# Substitutions in a minibinder against a bacterial DUF5666 domain-containing protein

The target is a bacterial DUF5666 domain-containing protein.

Target sequence: MNAVVFVLGLTAIAAAQTPSQKIDIVSVTGCLRETTPNTWTLENATDPVPSSANAPPAKDIPATPPVGKNQYRLIGVSEFNLTAHRGHTVIIKGLFIKATPMSRVNMTSVTMVAASCAPAPAR

Starting binder sequence: NNLSPEDRLQLELIAAIIKALAETGSSEVPIEVQGQEYVFSYPVKKGDEEENKKIFKEVVEMIIKKAMLIFGLSYEEVMKLVNQ

Here is the predicted structure of the unmutated complex.
Amino acid sequence: MNAVVFVLGLTAIAAAQTPSQKIDIVSVTGCLRETTPNTWTLENATDPVPSSANAPPAKDIPATPPVGKNQYRLIGVSEFNLTAHRGHTVIIKGLFIKATPMSRVNMTSVTMVAASCAPAPAR
Amino acid sequence: NNLSPEDRLQLELIAAIIKALAETGSSEVPIEVQGQEYVFSYPVKKGDEEENKKIFKEVVEMIIKKAMLIFGLSYEEVMKLVNQ
Repeated sequence: MNAVVFVLGLTAIAAAQTPSQKIDIVSVTGCLRETTPNTWTLENATDPVPSSANAPPAKDIPATPPVGKNQYRLIGVSEFNLTAHRGHTVIIKGLFIKATPMSRVNMTSVTMVAASCAPAPAR
Repeated sequence: NNLSPEDRLQLELIAAIIKALAETGSSEVPIEVQGQEYVFSYPVKKGDEEENKKIFKEVVEMIIKKAMLIFGLSYEEVMKLVNQ
């Protein structure tokens, strides 16, 4: 208890805030789009959640596609057959690299949630 | 040589992460690439040392696979980097 307070007190007094970027292995779920040839994005995607790199087991695949507000560029895609998942809701796992204007995910897995991305637009 | 700036950053991040994991065995490692400091981390199960050994191995193997793809290295060559 006292040792922790001592250490925190020292760092709080002396430290200027140093901008370090966190790189996590994350899971994100969203709509897979090929925006231009060989440029892949995940649209309407969930917030990144720390995760293992391996594909989720079947029991962890949501029955209902979650919807988020984020957009991610997918990189490291050459070993994945993303054309088979065009327009699917997919879980993407990978190294999350925060960037402007669009953060990136260096992929380690892709898993289909649904063969469509979102409910059809209101008619 | 023919790498985009984005691909070069990817290569350097992956290489730095592998090296830091190999040197420390930690689930949280500071690295520096292109003048930017990063902290790489992955989730562990507190109090479960055997599971955390499995998780570490899985993370290292995943990152080695990314290094093999990007650097054109054999698995053995990447494992040498990890074990140094």

All structures and outcomes described here are computed predictions, and no binding has been measured.

## 1. L13V+K66W

L13V+K66W is predicted to be severely damaging, so the starting design remains the baseline. Binder Lys66, in helix 2, hydrogen-bonds to target Asn106 and the backbone of Gly76 and Met107, while binder Leu13, in helix 1, only grazes target Ile23 and Ile97. The variant cannot be placed reliably. A bulky indole probably cannot replace the lysine's amino group among those polar partners, though Val13 may contribute.

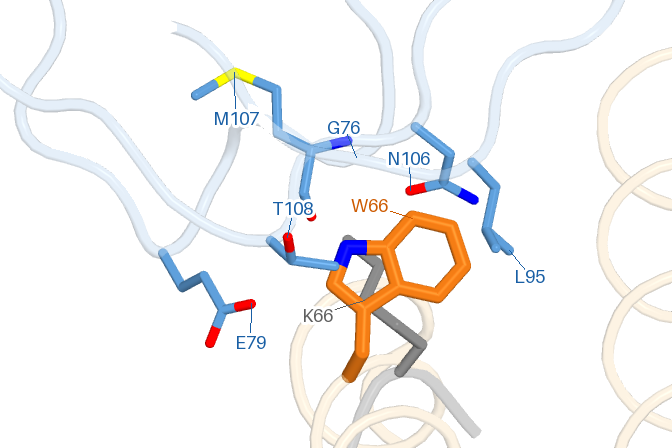
K66W laid onto the baseline pose (old side chain gray, new orange, target blue), with target Gly76, Glu79, Leu95, Asn106, Met107 and Thr108. Only one of the repeated predictions is pictured each time, with dashes for its possible hydrogen bonds; the discussion ignores those that don't recur across predictions.

## 2. L9F+I63L

With L9F+I63L the modelled interaction gets much stronger, and both substitutions enter the baseline. In helix 2, Leu63 rests against target Leu95, where isoleucine made no lasting contact. Binder position 9, in helix 1, engages the target in neither form, and binder Gln36 loses its packing with target Gln21. Moving a side-chain branch outward plausibly improves the hydrophobic fit at position 63, but an indirect effect of Phe9 is possible.

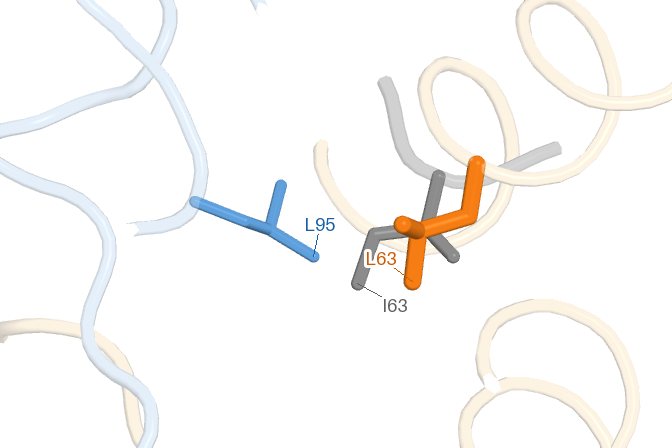
I63L beside target Leu95.

## 3. S41R+P43L+E58M

S41R+P43L+E58M is predicted to be advantageous, and all three substitutions are carried forward. In strand 2, Arg41 keeps the backbone pairing with target Ile23 and replaces serine's hydrogen bond to target Asp24 with a salt bridge. It also lies against target Lys22, despite their like charges.

Binder loop residue Leu43 meets target Pro50 and Ser51 as proline did, and position 58, in helix 2, still only brushes target Asn54. The salt bridge may outweigh two lost contacts, from binder Gln10 to target Asn106 and binder Met62 to target Ala53.

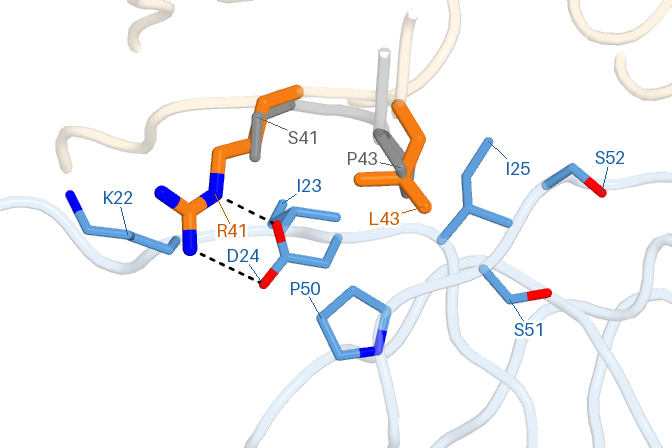
S41R and P43L with target Lys22 to Ile25 and Pro50 to Ser52.

## 4. A22I+I70Q

The modelled interaction gets stronger with A22I+I70Q, which becomes the baseline. In helix 2, Gln70 preserves isoleucine's contact with target Gly76 and adds a hydrogen bond to target Asn106. An amide seems to suit this polar patch better than a hydrocarbon. Binder position 22, in helix 1, has no persistent target contact before or after, although its contribution is not tested separately.

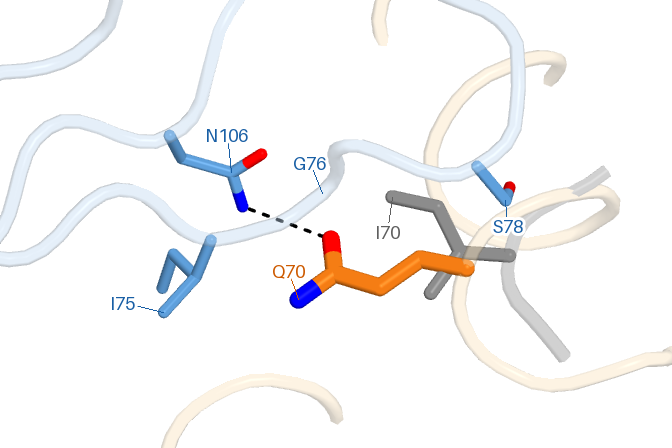
I70Q with target Ile75, Gly76, Ser78 and Asn106.

## 5. V39T+K54R+M58A

V39T+K54R+M58A is predicted to be tolerated, without displacing the baseline. In strand 2, Thr39 retains the backbone bonds to target Gln21 and Ile23 and gains a hydrogen bond to target Ser20. This may be a mere exchange, since binder Glu37 and Gln36 lose their hydrogen bonds to target Ser20 and Pro19, respectively. In helix 2, position 54 stays uninvolved and Ala58 gives up only a marginal contact.

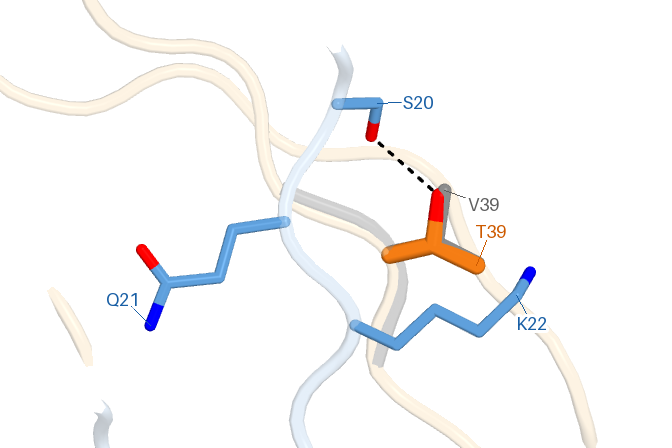
V39T with target Ser20, Gln21 and Lys22.

## 6. Q36W+M58K

Q36W+M58K makes the modelled interaction far weaker and is set aside. In the baseline, binder Gln36 in strand 2 hydrogen-bonds to the backbone of target Pro19, while binder Met58 skims target Asn54. No dependable complex emerges for the variant. Variant 5 loses the Pro19 bond without harm, so tryptophan's bulk or the new charge at position 58 is a likelier cause than that loss.

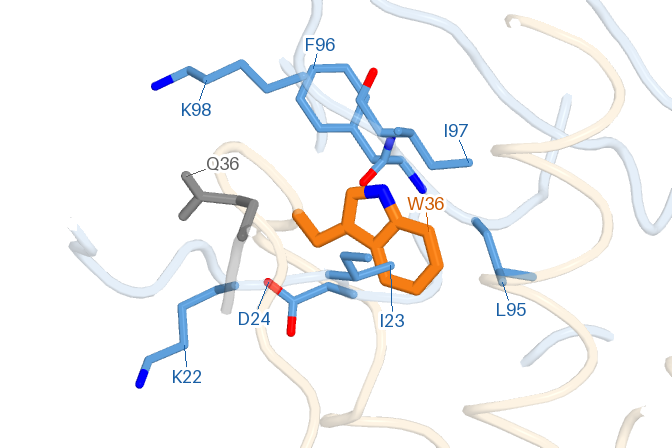
Q36W superimposed on the baseline pose, with target Lys22 to Asp24 and Leu95 to Lys98.

## 7. E6W+L43N+M58H

E6W+L43N+M58H is predicted to be highly damaging, and the baseline stands. In helix 1, Trp6 lies against target Ile75 and Arg104 but forfeits glutamate's salt bridge to that arginine. Binder Asn43 gains a hydrogen bond to the backbone of target Pro50, and binder His58 gains one to target Asn54. Meanwhile, binder Leu13 and Arg41 lose their packing with target Ile97 and Lys22, respectively. The new bonds, which compete with water, may not repay the lost ion pair and packing.

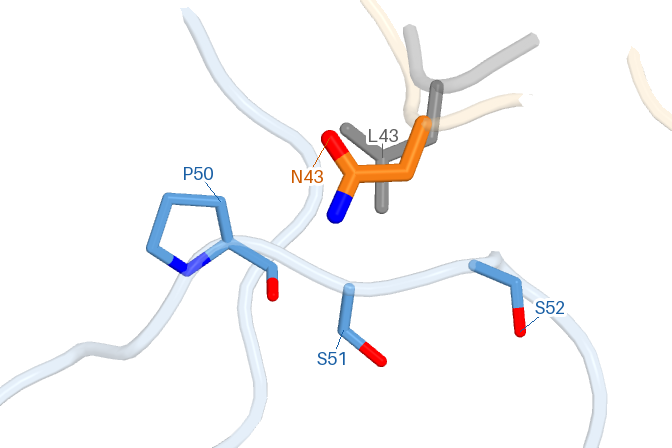
L43N with target Pro50, Ser51 and Ser52.

## 8. G35S+Y38H

With G35S+Y38H the modelled interaction weakens sharply, and neither substitution is kept. Binder Tyr38, in strand 2, normally covers target Gln21 and Ile23, while the binder's loop residue Gly35 just reaches target Thr18. The variant's binding mode is uncertain. A smaller, more polar histidine may cover the isoleucine poorly, or serine may restrict a loop that needs glycine's flexibility.

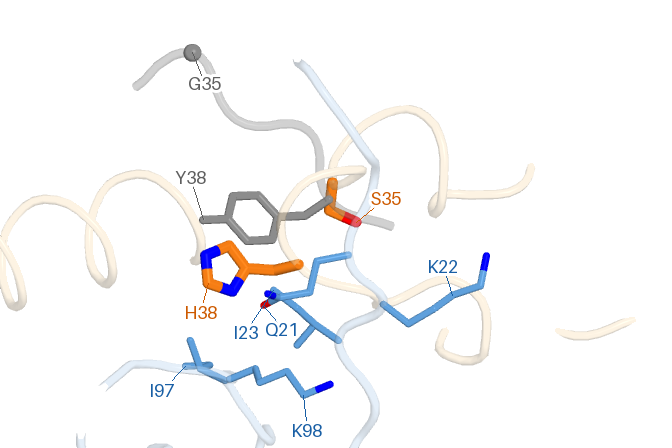
Y38H and G35S laid onto the baseline pose, with target Gln21, Lys22, Ile23, Ile97 and Lys98.

## 9. Q10V+L69R

Q10V+L69R leaves the modelled interaction about the same and is not adopted. In helix 1, Val10 touches target Ile75 as glutamine did. In helix 2, Arg69 keeps leucine's contact with target Glu79 and adds a salt bridge to it. Binder Glu6 and Lys66 gain some packing, while the bond to target Pro19 disappears. The new ion pair may do little more than repay the cost of shedding water.

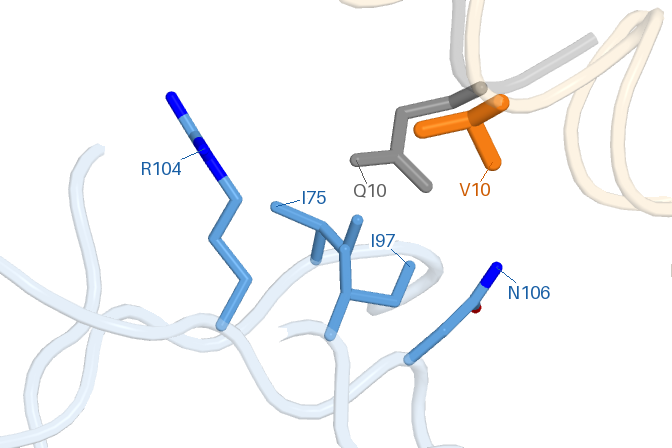
Q10V with target Ile75, Ile97, Arg104 and Asn106.

## 10. V39I+L43P

V39I+L43P is predicted to be tolerated, and the baseline is unchanged. Binder Ile39 maintains the strand pairing and reaches target Ser20 and Lys22. The restored Pro43 contacts target Ser51 but not Pro50. Binder Tyr42 now meets target Ile25, and the bond to target Pro19 is lost. These changes seem to balance, suggesting that leucine is not essential at position 43.

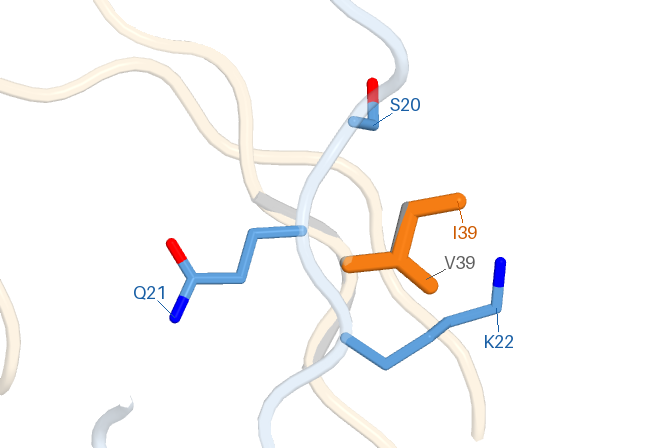
V39I with target Ser20, Gln21 and Lys22.

## 11. Q10V+R41E+L69A

The modelled interaction holds steady with Q10V+R41E+L69A, so the baseline is retained. Binder Glu41 swaps the salt bridge with target Asp24 for one with target Lys22, keeping the backbone pairing. Either charge at this position thus finds one attractive and one repulsive neighbour, which may explain the even result. Binder Val10 and Ala69 still touch target Ile75 and Glu79. Binder Met62 and Lys66 gain packing, while Phe40 parts from target Leu95.

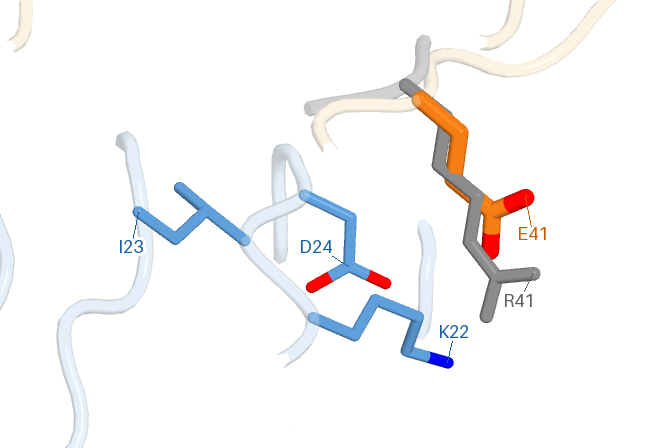
R41E with target Lys22, Ile23 and Asp24.

## 12. E37D+F40W+R41N

E37D+F40W+R41N, all in strand 2, is predicted to be damaging and is dropped. Binder Glu37 hydrogen-bonds to target Ser20 and the Gln21 backbone, whereas the shorter Asp37 hardly reaches either. Binder Asn41 keeps its backbone bond but has no salt bridge. Trp40 retains phenylalanine's contacts with target Ile23, Ile25 and Leu95 and adds Asp24. Binder Gln10 gains a bond to target Asn106, but the bond to target Pro19 goes. A loosened strand end and the missing ion pair probably outweigh the gains.

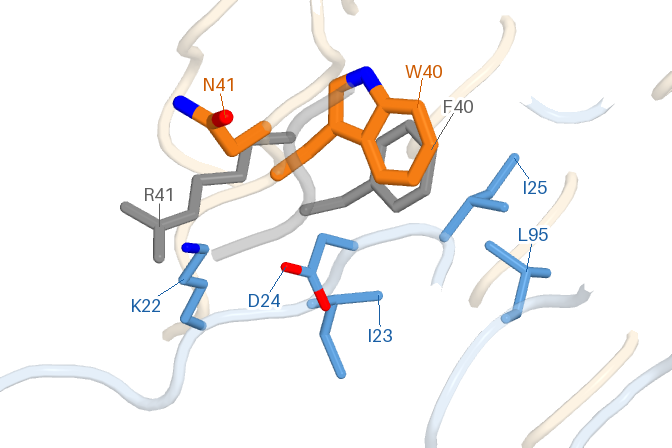
R41N and F40W with target Lys22 to Ile25 and Leu95.

## 13. E28K+E37F+Y38F

The modelled interaction becomes far weaker with E28K+E37F+Y38F, leaving the baseline in place. No trustworthy arrangement is obtained, so only the old contacts offer clues. Binder Glu28, in strand 1, lightly touches target Lys22, which could repel a lysine. Phe37 removes a polar side chain beside target Ser20, and Phe38 removes the hydroxyl from the ring lying over target Gln21 and Ile23. Their effects cannot be separated.

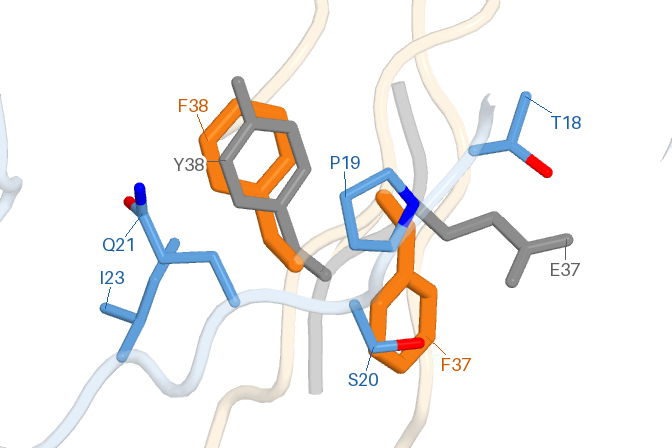
E37F and Y38F overlaid on the baseline pose, with target Thr18 to Gln21 and Ile23.

## 14. L63I+K66G+Q70M

L63I+K66G+Q70M is predicted to be very damaging and is not carried forward. The variant has no well-defined position on the target. In helix 2, Ile63 undoes the change that reached target Leu95, Gly66 deletes the side chain bonded to target Gly76, Asn106 and Met107, and Met70 removes the amide bonded to Asn106. The helix probably loses much of its grip, and glycine may also destabilize it.

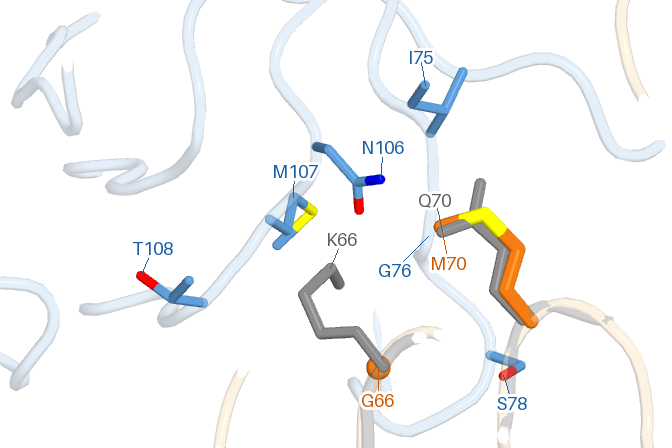
K66G and Q70M laid onto the baseline pose, with target Ile75, Gly76, Ser78 and Asn106 to Thr108.

## 15. I17R+R41E

I17R+R41E greatly weakens the modelled interaction, and the baseline stays. Binder Ile17, in helix 1, sits at the edge of target Leu95, while Arg41 pairs with target Asp24. The new contacts cannot be assigned with confidence. Because Glu41 is tolerated in variant 11, albeit with different companions, suspicion falls on Arg17, whose charge may disturb the hydrophobic patch or the binder's own core.

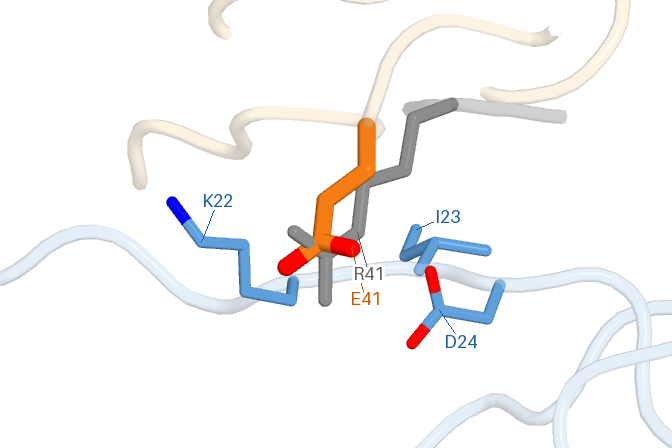
R41E superimposed on the baseline pose, with target Lys22, Ile23 and Asp24.

## 16. V39Y+Q70T

V39Y+Q70T is predicted to be damaging and is not kept. Binder Tyr39 preserves the strand pairing and leans on target Lys22. Binder Thr70 still touches target Gly76 but lacks the hydrogen bond to Asn106. Together with variant 4, this suggests that glutamine's reach matters, although a cost from the large tyrosine is not excluded.

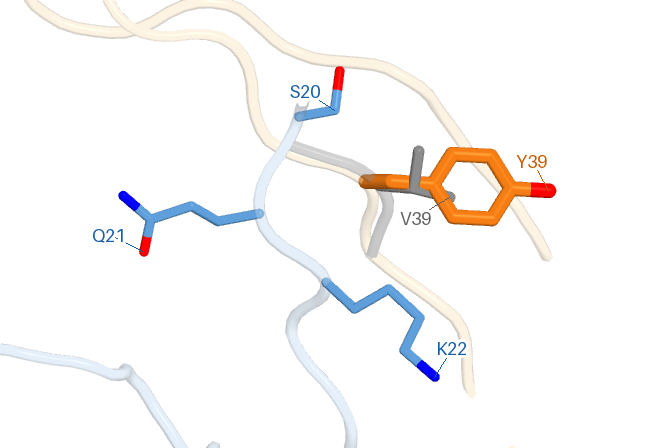
V39Y with target Ser20, Gln21 and Lys22.

## 17. E51D+L69Y

E51D+L69Y makes no appreciable difference to the modelled interaction, and the baseline remains. Both positions lie in helix 2, where neither acid at 51 holds a target contact. Tyr69 rests against target Glu79, as leucine, arginine and alanine all do, so this position appears undemanding in size and chemistry.

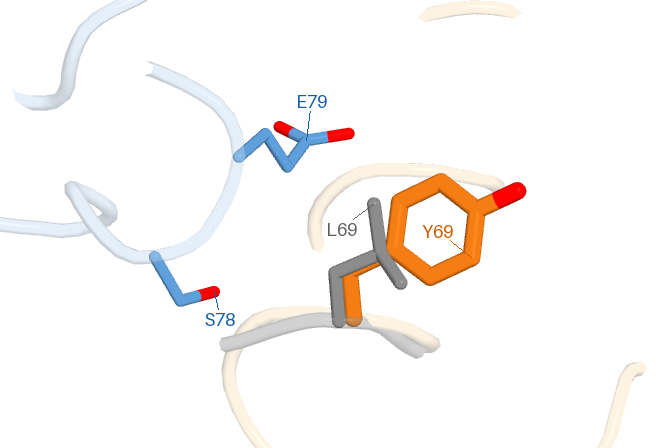
L69Y with target Ser78 and Glu79.

## 18. R41V+L63I

R41V+L63I is predicted to be strongly damaging and is rejected. No reliable complex is found. Binder Val41 cannot reproduce arginine's salt bridge to target Asp24, and Ile63 presumably gives up leucine's contact with target Leu95. Variants 2 and 14 also point to a preference for Leu63, though none changes that position alone.

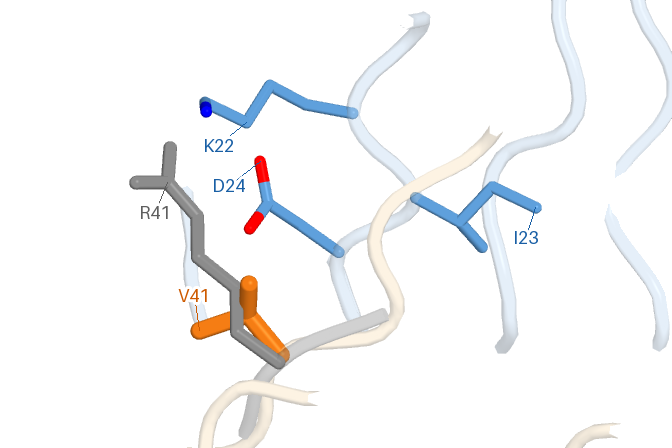
R41V overlaid on the baseline pose, with target Lys22, Ile23 and Asp24.

## The final design and what the target wants

The best design by prediction is variant 4, which carries L9F+A22I+S41R+P43L+E58M+I63L+I70Q relative to the start and has a much stronger modelled interaction.

Final binder sequence: NNLSPEDRFQLELIAAIIKALIETGSSEVPIEVQGQEYVFRYLVKKGDEEENKKIFKMVVEMLIKKAMLQFGLSYEEVMKLVNQ

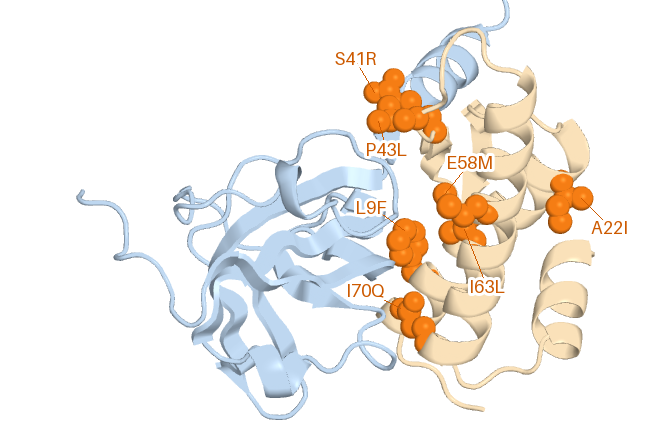
The whole final complex, with the target pale blue, the binder pale orange and side chains that differ from the start as orange spheres.

The predictions favor a binder strand whose positions 37, 39 and 41 pair with the backbone of target Gln21 and Ile23. Along it, they favor glutamate at 37, the aromatic Tyr38 and Phe40 over target Ile23 and its neighbours, and a long, charged side chain at 41 that reaches target Asp24 or Lys22.

In the binder's helices, they favor Leu63 against target Leu95, the long hydrogen-bond donors Lys66 and Gln70 at target Asn106, and Glu6 opposite target Arg104. Binder positions 10 and 69 accept alternatives, as does 39 for small, branched residues.

The predictions argue against shortening or enlarging the polar anchors at 66 and 70 in the ways tried, placing a charge at 17, or altering Tyr38. Bulky aromatics at 6, 36 and 37 also appear only in much weaker modelled complexes. Since every variant combines substitutions, each of these single-position preferences remains an inference.